The target is a bacterial DUF7000 domain-containing protein.

Target sequence: MDSMNDLIREYTNQLNTGRIQEAYRGIMSFMSDLRTYLTERYPNYVTGSLYFGYMDMTYFAFSPTALRDRKLKIAIVYLHKESRFEVWLGAINRKVQAKYIEFFRLKNIGQYKLSQVSPGVDSILESILSDRPDFDNPEELKKEIERKTIEFAESVTLMLNR

Starting antibody Fv, numbered sequentially along each chain: VH: EVKLEESGGGLVQPGGSMKLSCVASGFFSRDYSINWVRQSPEKGLEWVAEIAIWEEGSVTYYAESVKGRFTISSDKSKRSVYLQMNNLRAEDTGIYFCSLDLDYFEYWGQGTLVTVSS VL: QAVVTQESALTTSPGETVTLTCRSSTGAVTTGNLVNWVQEKPDHLFTGLIGGISNRIPGVPARFSGSLIGDKAALTITGAQTDDEAIYFCALYYDNPTVFGGGTKLTVL

Here is the predicted structure of the unmutated complex.
Amino acid sequence: MDSMNDLIREYTNQLNTGRIQEAYRGIMSFMSDLRTYLTERYPNYVTGSLYFGYMDMTYFAFSPTALRDRKLKIAIVYLHKESRFEVWLGAINRKVQAKYIEFFRLKNIGQYKLSQVSPGVDSILESILSDRPDFDNPEELKKEIERKTIEFAESVTLMLNR
Amino acid sequence: EVKLEESGGGLVQPGGSMKLSCVASGFFSRDYSINWVRQSPEKGLEWVAEIAIWEEGSVTYYAESVKGRFTISSDKSKRSVYLQMNNLRAEDTGIYFCSLDLDYFEYWGQGTLVTVSS
Amino acid sequence: QAVVTQESALTTSPGETVTLTCRSSTGAVTTGNLVNWVQEKPDHLFTGLIGGISNRIPGVPARFSGSLIGDKAALTITGAQTDDEAIYFCALYYDNPTVFGGGTKLTVL
Repeated sequence: MDSMNDLIREYTNQLNTGRIQEAYRGIMSFMSDLRTYLTERYPNYVTGSLYFGYMDMTYFAFSPTALRDRKLKIAIVYLHKESRFEVWLGAINRKVQAKYIEFFRLKNIGQYKLSQVSPGVDSILESILSDRPDFDNPEELKKEIERKTIEFAESVTLMLNR
Repeated sequence: EVKLEESGGGLVQPGGSMKLSCVASGFFSRDYSINWVRQSPEKGLEWVAEIAIWEEGSVTYYAESVKGRFTISSDKSKRSVYLQMNNLRAEDTGIYFCSLDLDYFEYWGQGTLVTVSS
Repeated sequence: QAVVTQESALTTSPGETVTLTCRSSTGAVTTGNLVNWVQEKPDHLFTGLIGGISNRIPGVPARFSGSLIGDKAALTITGAQTDDEAIYFCALYYDNPTVFGGGTKLTVL
């Protein structure tokens, strides 16, 4: 069983070469640039603040304004441990989440993943944007994420209107 | 640690107006709802109104019995929610609670009494 | 519109298991009704217990559990204690309005 001092010592040891710090700054810079890029190109979407996280996930909301009245939101998420970008449909609370999980259970959701209500799970639908992102080609990565996110948002909107 | 504090209740004549306040603190979620629920001997607990708040927006809902007369609003900087009650009637008499909804009705305030009597 | 019905009163003893029920006038209670249970103690002290049928709110003792039994929602107290004496409300979601039951007064003797 590790003490807090043991955990901080391990944390400090992992940081001694500066490589983790450089990678983290790169991920945050990419996410910030992506957020700016999408904000400028999609004025009919509402873009949230970048949540940096604690090396678990980094995300920002990127939602068509039409989702507001349904208490739904879409987020672009980077999962640090998985090294993967995902897009999530989420709800502001559990009652809305449960309502729309039931709604989508009755729909053809194609290859999107339907969530189940469980502790720590806030999503309704999930899709992979990039499973092995190439941060050395950030312009291509940004365009890949953009395309798949817009496809997801448009698909979700169509399913909600049927 | 989560605290909700209602205020603004009192005695009012039929047809009058009153504004209730709810200050919510001690939580860190950016997405939440505040519900107003009232309690009376005749009707028990009755849901009145909801404001759902998240970073990108908000939305309001009202019970049919109060629609058009009551307006719920918020001041995010003060973590405050208000219930403006107009054209009050005797059947609006009750103890009004605000309830914080992070997942669903987790935390309640102590209530503020509204009495509508001539 | 929808009416939510609960037992008006129940009596139990310390250490016993008691089950409170919650019935919808519209038919069987489903997951879409997002069943919540709320406890009221003297001086209008409301505390959330259960949300979404069975999810215990943080800090609520493990003796409280929620479920669906037949066409009703249920709150079960396994090993009741004297300080569980209270009024218990269920709340059902009907897509915009939430409707509360009349409350069950639980006496622990």

Nothing here has been measured: every structure and every effect on binding comes from a prediction model.

Is heavy-chain Trp54Gln/Glu56Val/Asp103Gln with light-chain Leu34Arg expected to enhance or reduce affinity? It is expected to reduce it sharply. In the starting design, heavy-chain Trp54 rests on target Arg68 and Ile92, Glu56 lies against target Val46 and Ala61, and Asp103 forms a salt bridge with target Arg94. Light-chain Leu34 touches target Lys95 and Ala98. The variant cannot be placed reliably, but removing acids and adding an arginine plausibly suits this basic surface poorly. The starting design remains the incumbent.

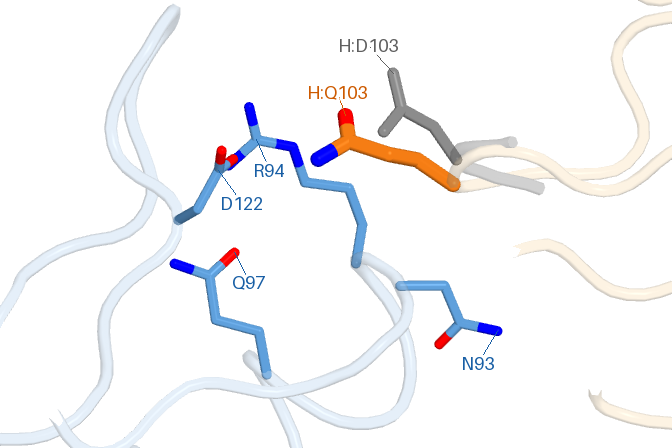
Heavy-chain Asp103Gln, overlaid on the earlier pose near target Asn93, Arg94 and Gln97, with the old side chain gray, the new one orange and target residues blue. Only one of the repeated predictions is pictured each time, with dashes for its possible hydrogen bonds; some don't hold up in repeat predictions, and the text doesn't count them.

What happens to binding with heavy-chain Tyr104Trp? It likely goes up. The tyrosine in CDR-H3 has no consistent partner, whereas tryptophan reaches target Arg94 and Val117. Its larger ring may cover nonpolar surface that tyrosine misses here. A few contacts elsewhere lapse, but Trp104 is carried forward.

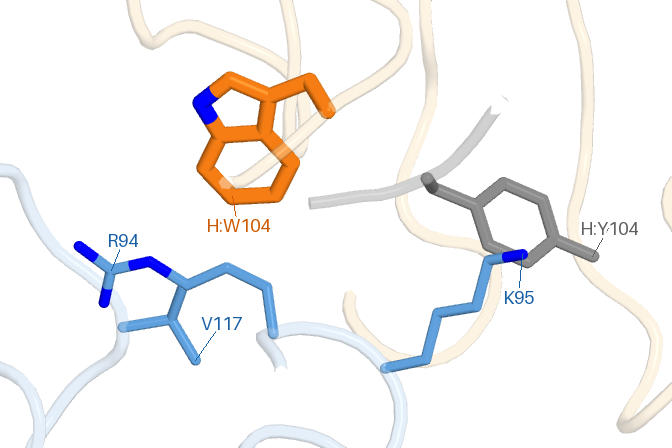
Heavy-chain Tyr104Trp with target Arg94, Lys95 and Val117.

Where is heavy-chain Trp54Phe predicted to land relative to the incumbent? Above it. In the incumbent, this CDR-H2 tryptophan touches only target Ile92. With phenylalanine the pose shifts, and the ring also meets target Arg68, Lys71 and Lys73, apparently fitting better among their hydrocarbon stems. Heavy-chain Glu50 trades its salt bridge from target Lys95 to Lys71. Phe54 is kept.

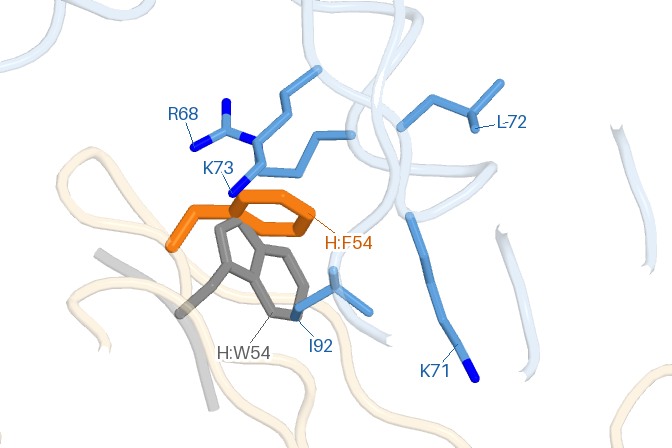
Heavy-chain Trp54Phe with target Arg68, Lys71, Lys73 and Ile92.

Is heavy-chain Asp31Leu/Glu50Asp/Ala52Gln/Val59Asp a predicted gain, a loss, or neutral? A large loss. The antibody docks differently, and Leu31 only grazes target Ile92 where aspartate paired with target Lys73. Heavy-chain Asp50 turns from target Lys71 to Lys95, and Gln52 leaves Lys71 to hydrogen-bond with target Asn93. Heavy-chain Asp59 pairs with Lys71, whereas valine lay against target Arg68 and Asp69. These new polar contacts do not seem to repay the rearrangement, and the incumbent stands.

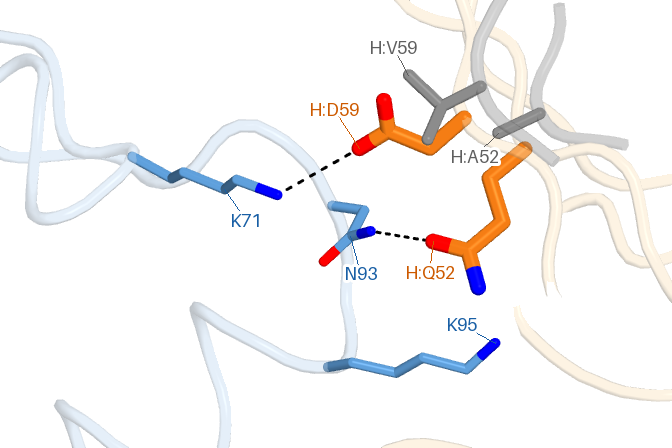
Heavy-chain Ala52Gln/Val59Asp near target Lys71, Asn93 and Lys95, with the old binder overlaid on the new pose.

Is heavy-chain Tyr32Arg/Glu50Lys/Phe54Ala/Asp101Asn predicted to bind less well than the incumbent? Yes, far less well. Tyr32 only brushes target Ile92, but the other mutations remove the Phe54 ring, the acid facing target Lys71, and the acid that pairs with target Lys95 and hydrogen-bonds to Asn93. No trustworthy pose emerges. Charge repulsion and lost packing are both plausible causes, and the variant is dropped.

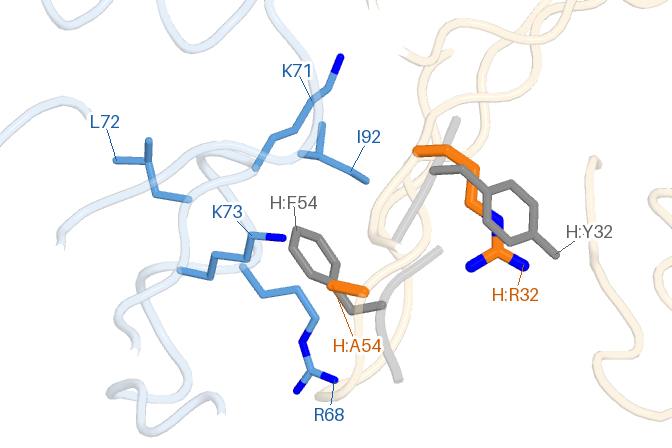
Heavy-chain Phe54Ala/Tyr32Arg, overlaid on the earlier pose near target Arg68, Lys71, Lys73 and Ile92.

Is heavy-chain Glu55Asp expected to enhance or reduce affinity? It is expected to do neither. The shorter acid loses glutamate's packing against target Gly48 and Ser49 but still hydrogen-bonds to the serine's side chain and backbone. Those bonds may matter more than length. Glu55 stays.

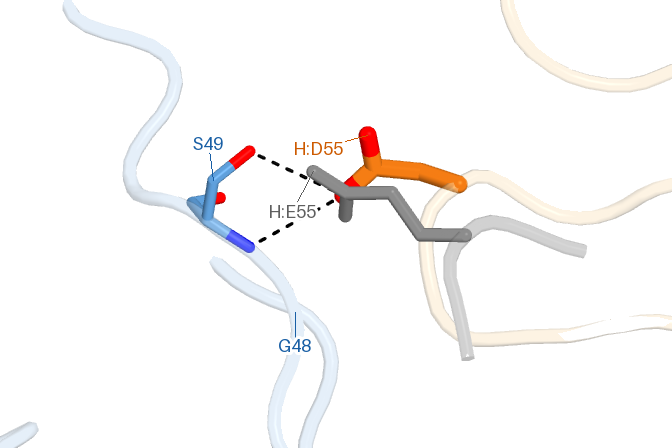
Heavy-chain Glu55Asp with target Gly48 and Ser49.

What happens to binding with heavy-chain Glu56Asp and light-chain Tyr93His? It likely goes up. Heavy-chain Glu56 lies against target Val46 and Thr47 and has a backbone hydrogen bond with target Arg68. Aspartate keeps the Val46 contact and forms a salt bridge with Arg68. Light-chain residue 93 only skims target Lys99 either way, so the new charge pair is the likelier explanation. Both mutations are kept.

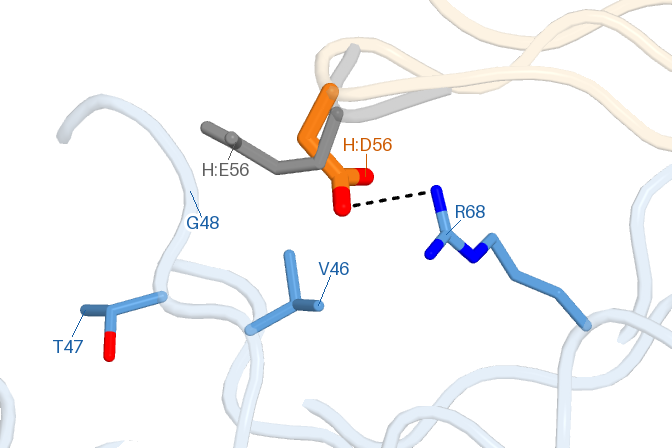
Heavy-chain Glu56Asp with target Val46, Thr47, Gly48 and Arg68.

Where is heavy-chain Asp56Glu predicted to land relative to the incumbent? Below it. The salt bridge with target Arg68 reverts to a backbone hydrogen bond, while the contact with target Val46 persists. This step isolates position 56 and suggests that, in this setting, the shorter acid presents its charge better. Asp56 stays.

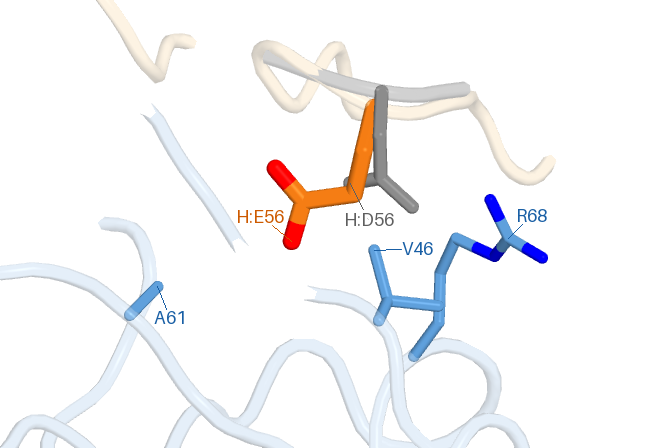
Heavy-chain Asp56Glu with target Val46, Ala61 and Arg68.

Does light-chain Thr98Trp count as a predicted gain, a loss, or neutral? A loss. Threonine in CDR-L3 hardly reaches target Lys95, and tryptophan settles against it. However, heavy-chain Asp101 loses its hydrogen bonds to target Asn93. The bulky ring may disturb its neighbors, though the contacts alone do not settle the cause. It is not kept.

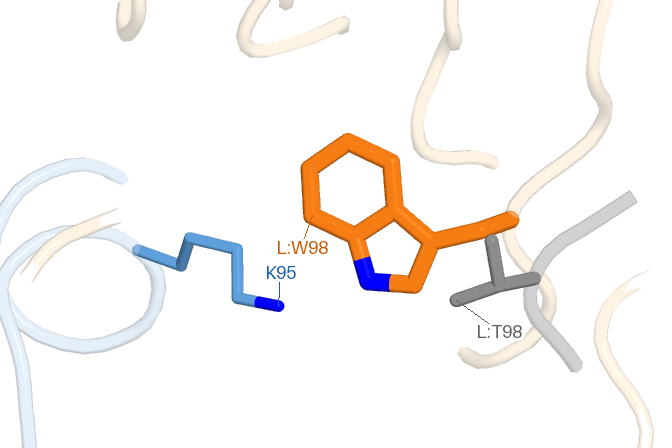
Light-chain Thr98Trp with target Lys95.

Is heavy-chain Asp56Glu with light-chain Gly32Leu/Asn36Glu/Thr98Ser predicted to bind less well than the incumbent? No, it is predicted to bind better. Two previously idle CDR-L1 positions now engage: Leu32 rests on target Lys99 and Phe103, and Glu36 lies against target Lys95 in a salt bridge. Light-chain Ser98 gives up a marginal touch on that lysine, and heavy-chain Glu56 again forfeits the salt bridge with target Arg68.

Since Asp56Glu alone is unfavorable, the light-chain mutations probably supply the gain, although their shares cannot be separated. All four are carried forward.

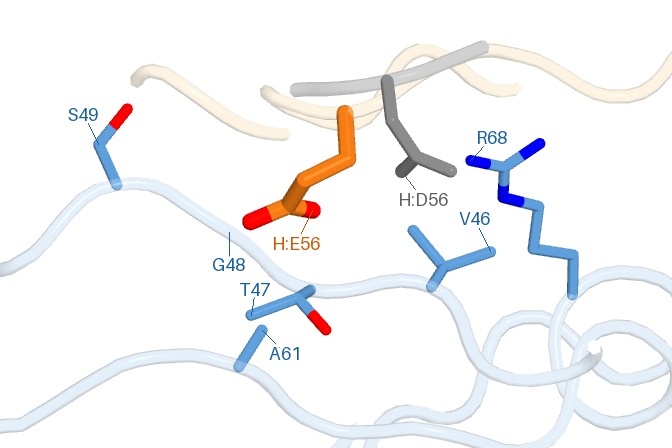
Heavy-chain Asp56Glu with target Val46, Gly48, Ser49 and Arg68.

Is heavy-chain Phe105Leu with light-chain Leu34Val expected to enhance or reduce affinity? Neither, by the prediction. Heavy-chain residue 105 stays at the fringe of target Lys95, and light-chain Val34 meets target Lys95 and Lys99 just as leucine does. Smaller hydrophobic side chains seem tolerated here, and the incumbent is unchanged.

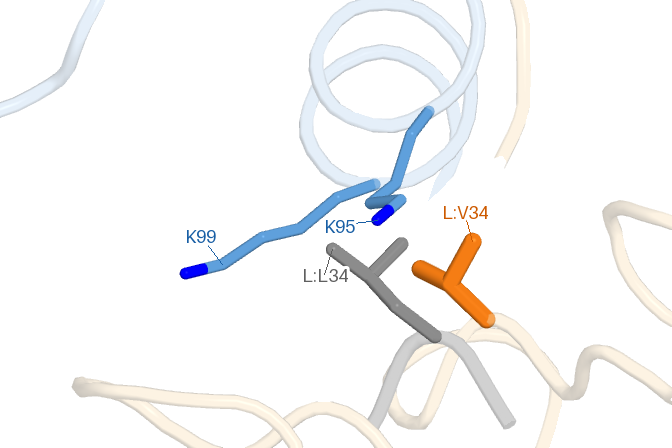
Light-chain Leu34Val with target Lys95 and Lys99.

What happens to binding with heavy-chain Asp31Ile/Ser33Glu? It likely drops steeply. Isoleucine keeps the contact with target Ile92 but cannot pair with target Lys73. Heavy-chain Glu33 looks productive: where serine only brushed target Lys71 and Ile92, it presses against both, salt-bridges Lys71 and hydrogen-bonds to target Asn93. The lost Lys73 pairing may outweigh this, or the glutamate may be costly to bury. Neither mutation is kept.

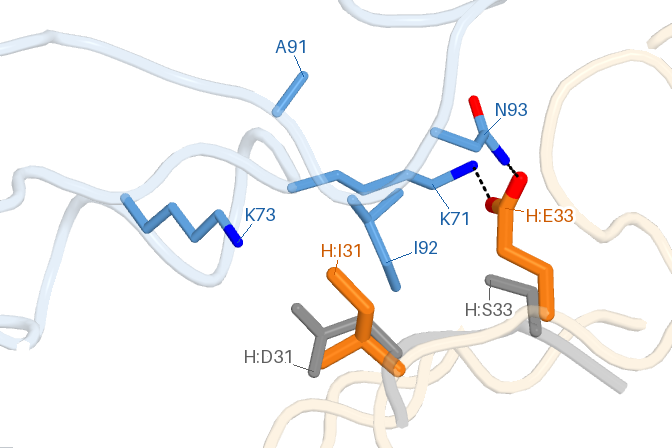
Heavy-chain Ser33Glu/Asp31Ile with target Lys71, Lys73, Ile92 and Asn93.

Where is heavy-chain Trp104Tyr with light-chain Thr31Tyr predicted to land relative to the incumbent? On par. Heavy-chain Tyr104 retains target Arg94 and Lys95 but loses Ala98 and Val117, while light-chain Tyr31 touches target Glu102 as threonine does. Tryptophan's earlier advantage may depend on its surroundings, or the two mutations may offset each other. The incumbent stands.

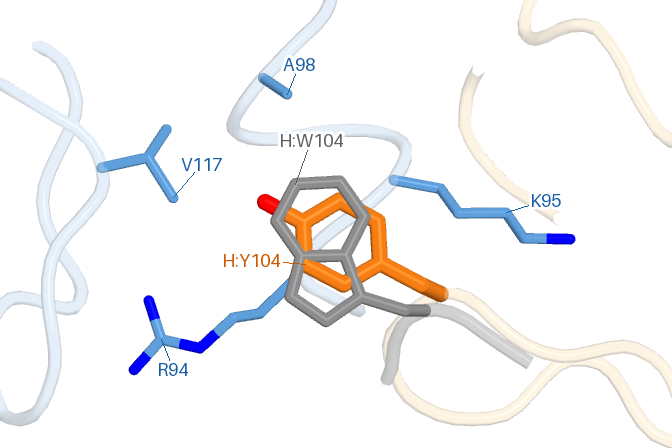
Heavy-chain Trp104Tyr with target Arg94, Lys95, Ala98 and Val117.

Is heavy-chain Asp31Tyr/Phe54Gly a predicted gain, a loss, or neutral? A large loss. Glycine leaves nothing to lie against target Arg68, Lys71, Lys73 and Ile92. The pose shifts, and heavy-chain Tyr31 hydrogen-bonds to target Tyr59 and touches Asp122, abandoning the Lys73 salt bridge. Removing neighboring anchors together probably unseats this side of the interface, and the variant is set aside.

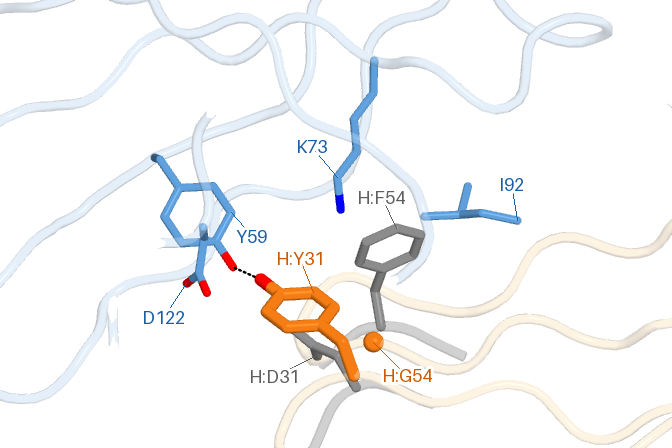
Heavy-chain Asp31Tyr/Phe54Gly near target Tyr59, Lys73, Ile92 and Asp122, with the old binder overlaid on the new pose.

Is heavy-chain Ala52Tyr/Val59Trp/Trp104Glu/Phe105Ser predicted to bind less well than the incumbent? Yes, much less well. In a shifted pose, heavy-chain Tyr52 meets target Lys73 and Ile92 instead of Lys71, and Trp59 adds Ile92 to valine's contact with target Arg68. Heavy-chain Asp31 loses its salt bridge. In CDR-H3, Glu104 only skims the target surface around Arg94 and Val117 that tryptophan covered, and Ser105 makes no lasting contact. Crowding in one loop and lost packing in the other could both contribute. The incumbent stays.

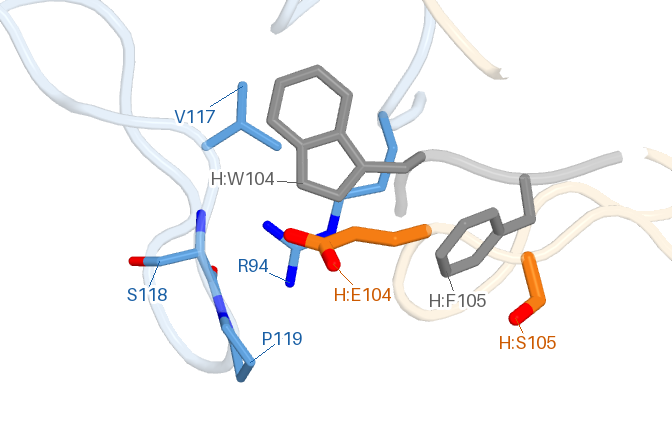
Heavy-chain Trp104Glu/Phe105Ser near target Arg94, Val117 and Pro119, with the old binder overlaid on the new pose.

Is heavy-chain Arg30Gly with light-chain Thr31Ile/His93Glu expected to enhance or reduce affinity? It is expected to enhance it. Light-chain Ile31 extends threonine's contact with target Glu102 to Ala98 and Lys99, and Glu93 salt-bridges target Lys99 where histidine had no regular partner. Heavy-chain Gly30 sacrifices only a glancing contact with target Tyr51. Added packing and better charge matching may both help, and all three mutations are kept.

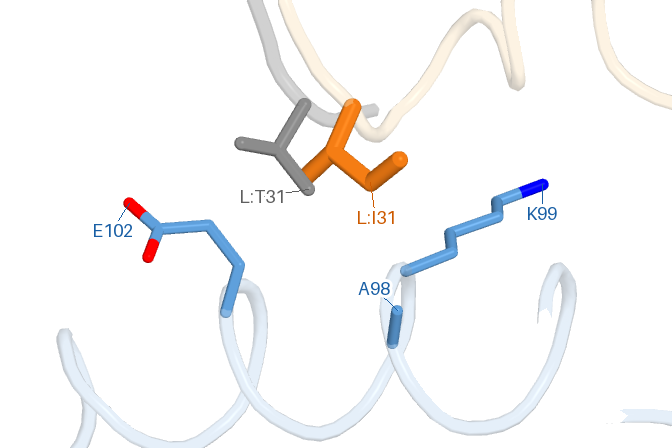
Light-chain Thr31Ile with target Ala98, Lys99 and Glu102.

What happens to binding with heavy-chain Ala52Pro and light-chain Asp95Tyr? It likely falls sharply. Proline still touches target Lys71, but tyrosine loses aspartate's salt bridge with target Lys99 and finds no replacement. Heavy-chain Asp103 also loses a backbone hydrogen bond with target Lys95. The missing charge, a proline-strained CDR-H2, or both could be responsible, so neither mutation is kept.

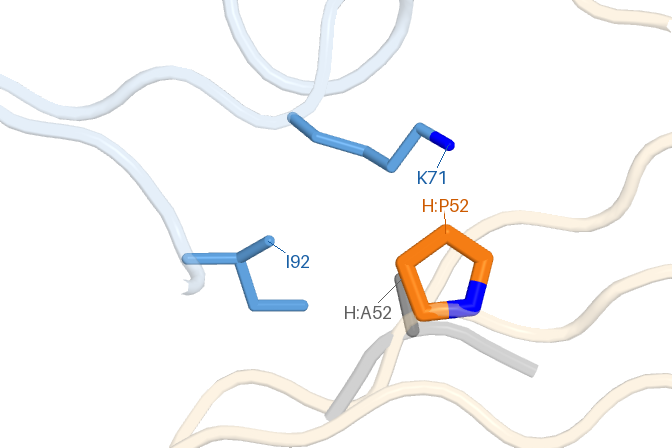
Heavy-chain Ala52Pro with target Lys71 and Ile92.

The best design overall is therefore the incumbent, predicted to bind far better than the start and modelled with a confident interface. It carries heavy-chain Arg30Gly/Trp54Phe/Tyr104Trp and light-chain Thr31Ile/Gly32Leu/Asn36Glu/Tyr93Glu/Thr98Ser.

Its sequence is: VH: EVKLEESGGGLVQPGGSMKLSCVASGFFSGDYSINWVRQSPEKGLEWVAEIAIFEEGSVTYYAESVKGRFTISSDKSKRSVYLQMNNLRAEDTGIYFCSLDLDWFEYWGQGTLVTVSS VL: QAVVTQESALTTSPGETVTLTCRSSTGAVTILNLVEWVQEKPDHLFTGLIGGISNRIPGVPARFSGSLIGDKAALTITGAQTDDEAIYFCALEYDNPSVFGGGTKLTVL

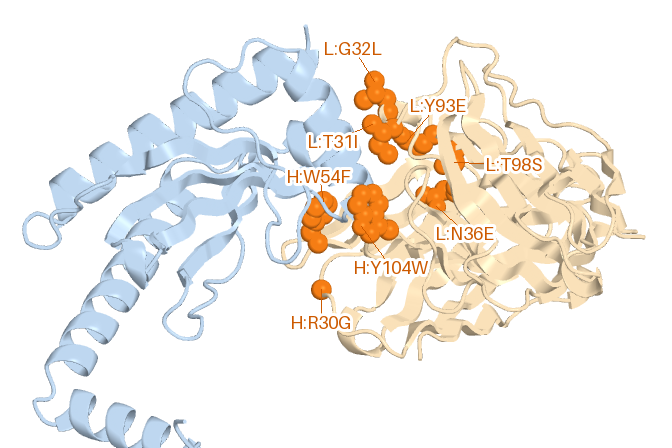
The whole final complex, with the target pale blue, the binder pale orange and side chains that differ from the start as orange spheres.

What, then, does this target want from a binder? The predictions favor acids facing its basic residues: heavy-chain Asp31 at target Lys73, heavy-chain Glu50 at Lys71, heavy-chain Asp103 at Arg94, heavy-chain Asp101 and light-chain Glu36 at Lys95, and light-chain Glu93 and Asp95 at Lys99. Either acid serves at heavy-chain 55, beside target Ser49. At heavy-chain 56, aspartate is favored in the direct comparison, although the best design carries glutamate.

They also favor nonpolar packing among those charges: phenylalanine at heavy-chain 54 against target Ile92 and the lysine stems, an aromatic ring at heavy-chain 104 against target Arg94, and aliphatic side chains at light-chain 31, 32 and 34 along the target helix from Lys95 to Phe103.

They disfavor variants that remove the salt-bridging acids, add positive charge, strip the rings from heavy-chain 54 or 104, or replace heavy-chain Ala52, though these warnings rest on combined mutations. Tryptophan at light-chain 98 is disfavored by itself, a reminder that an added contact need not improve predicted binding.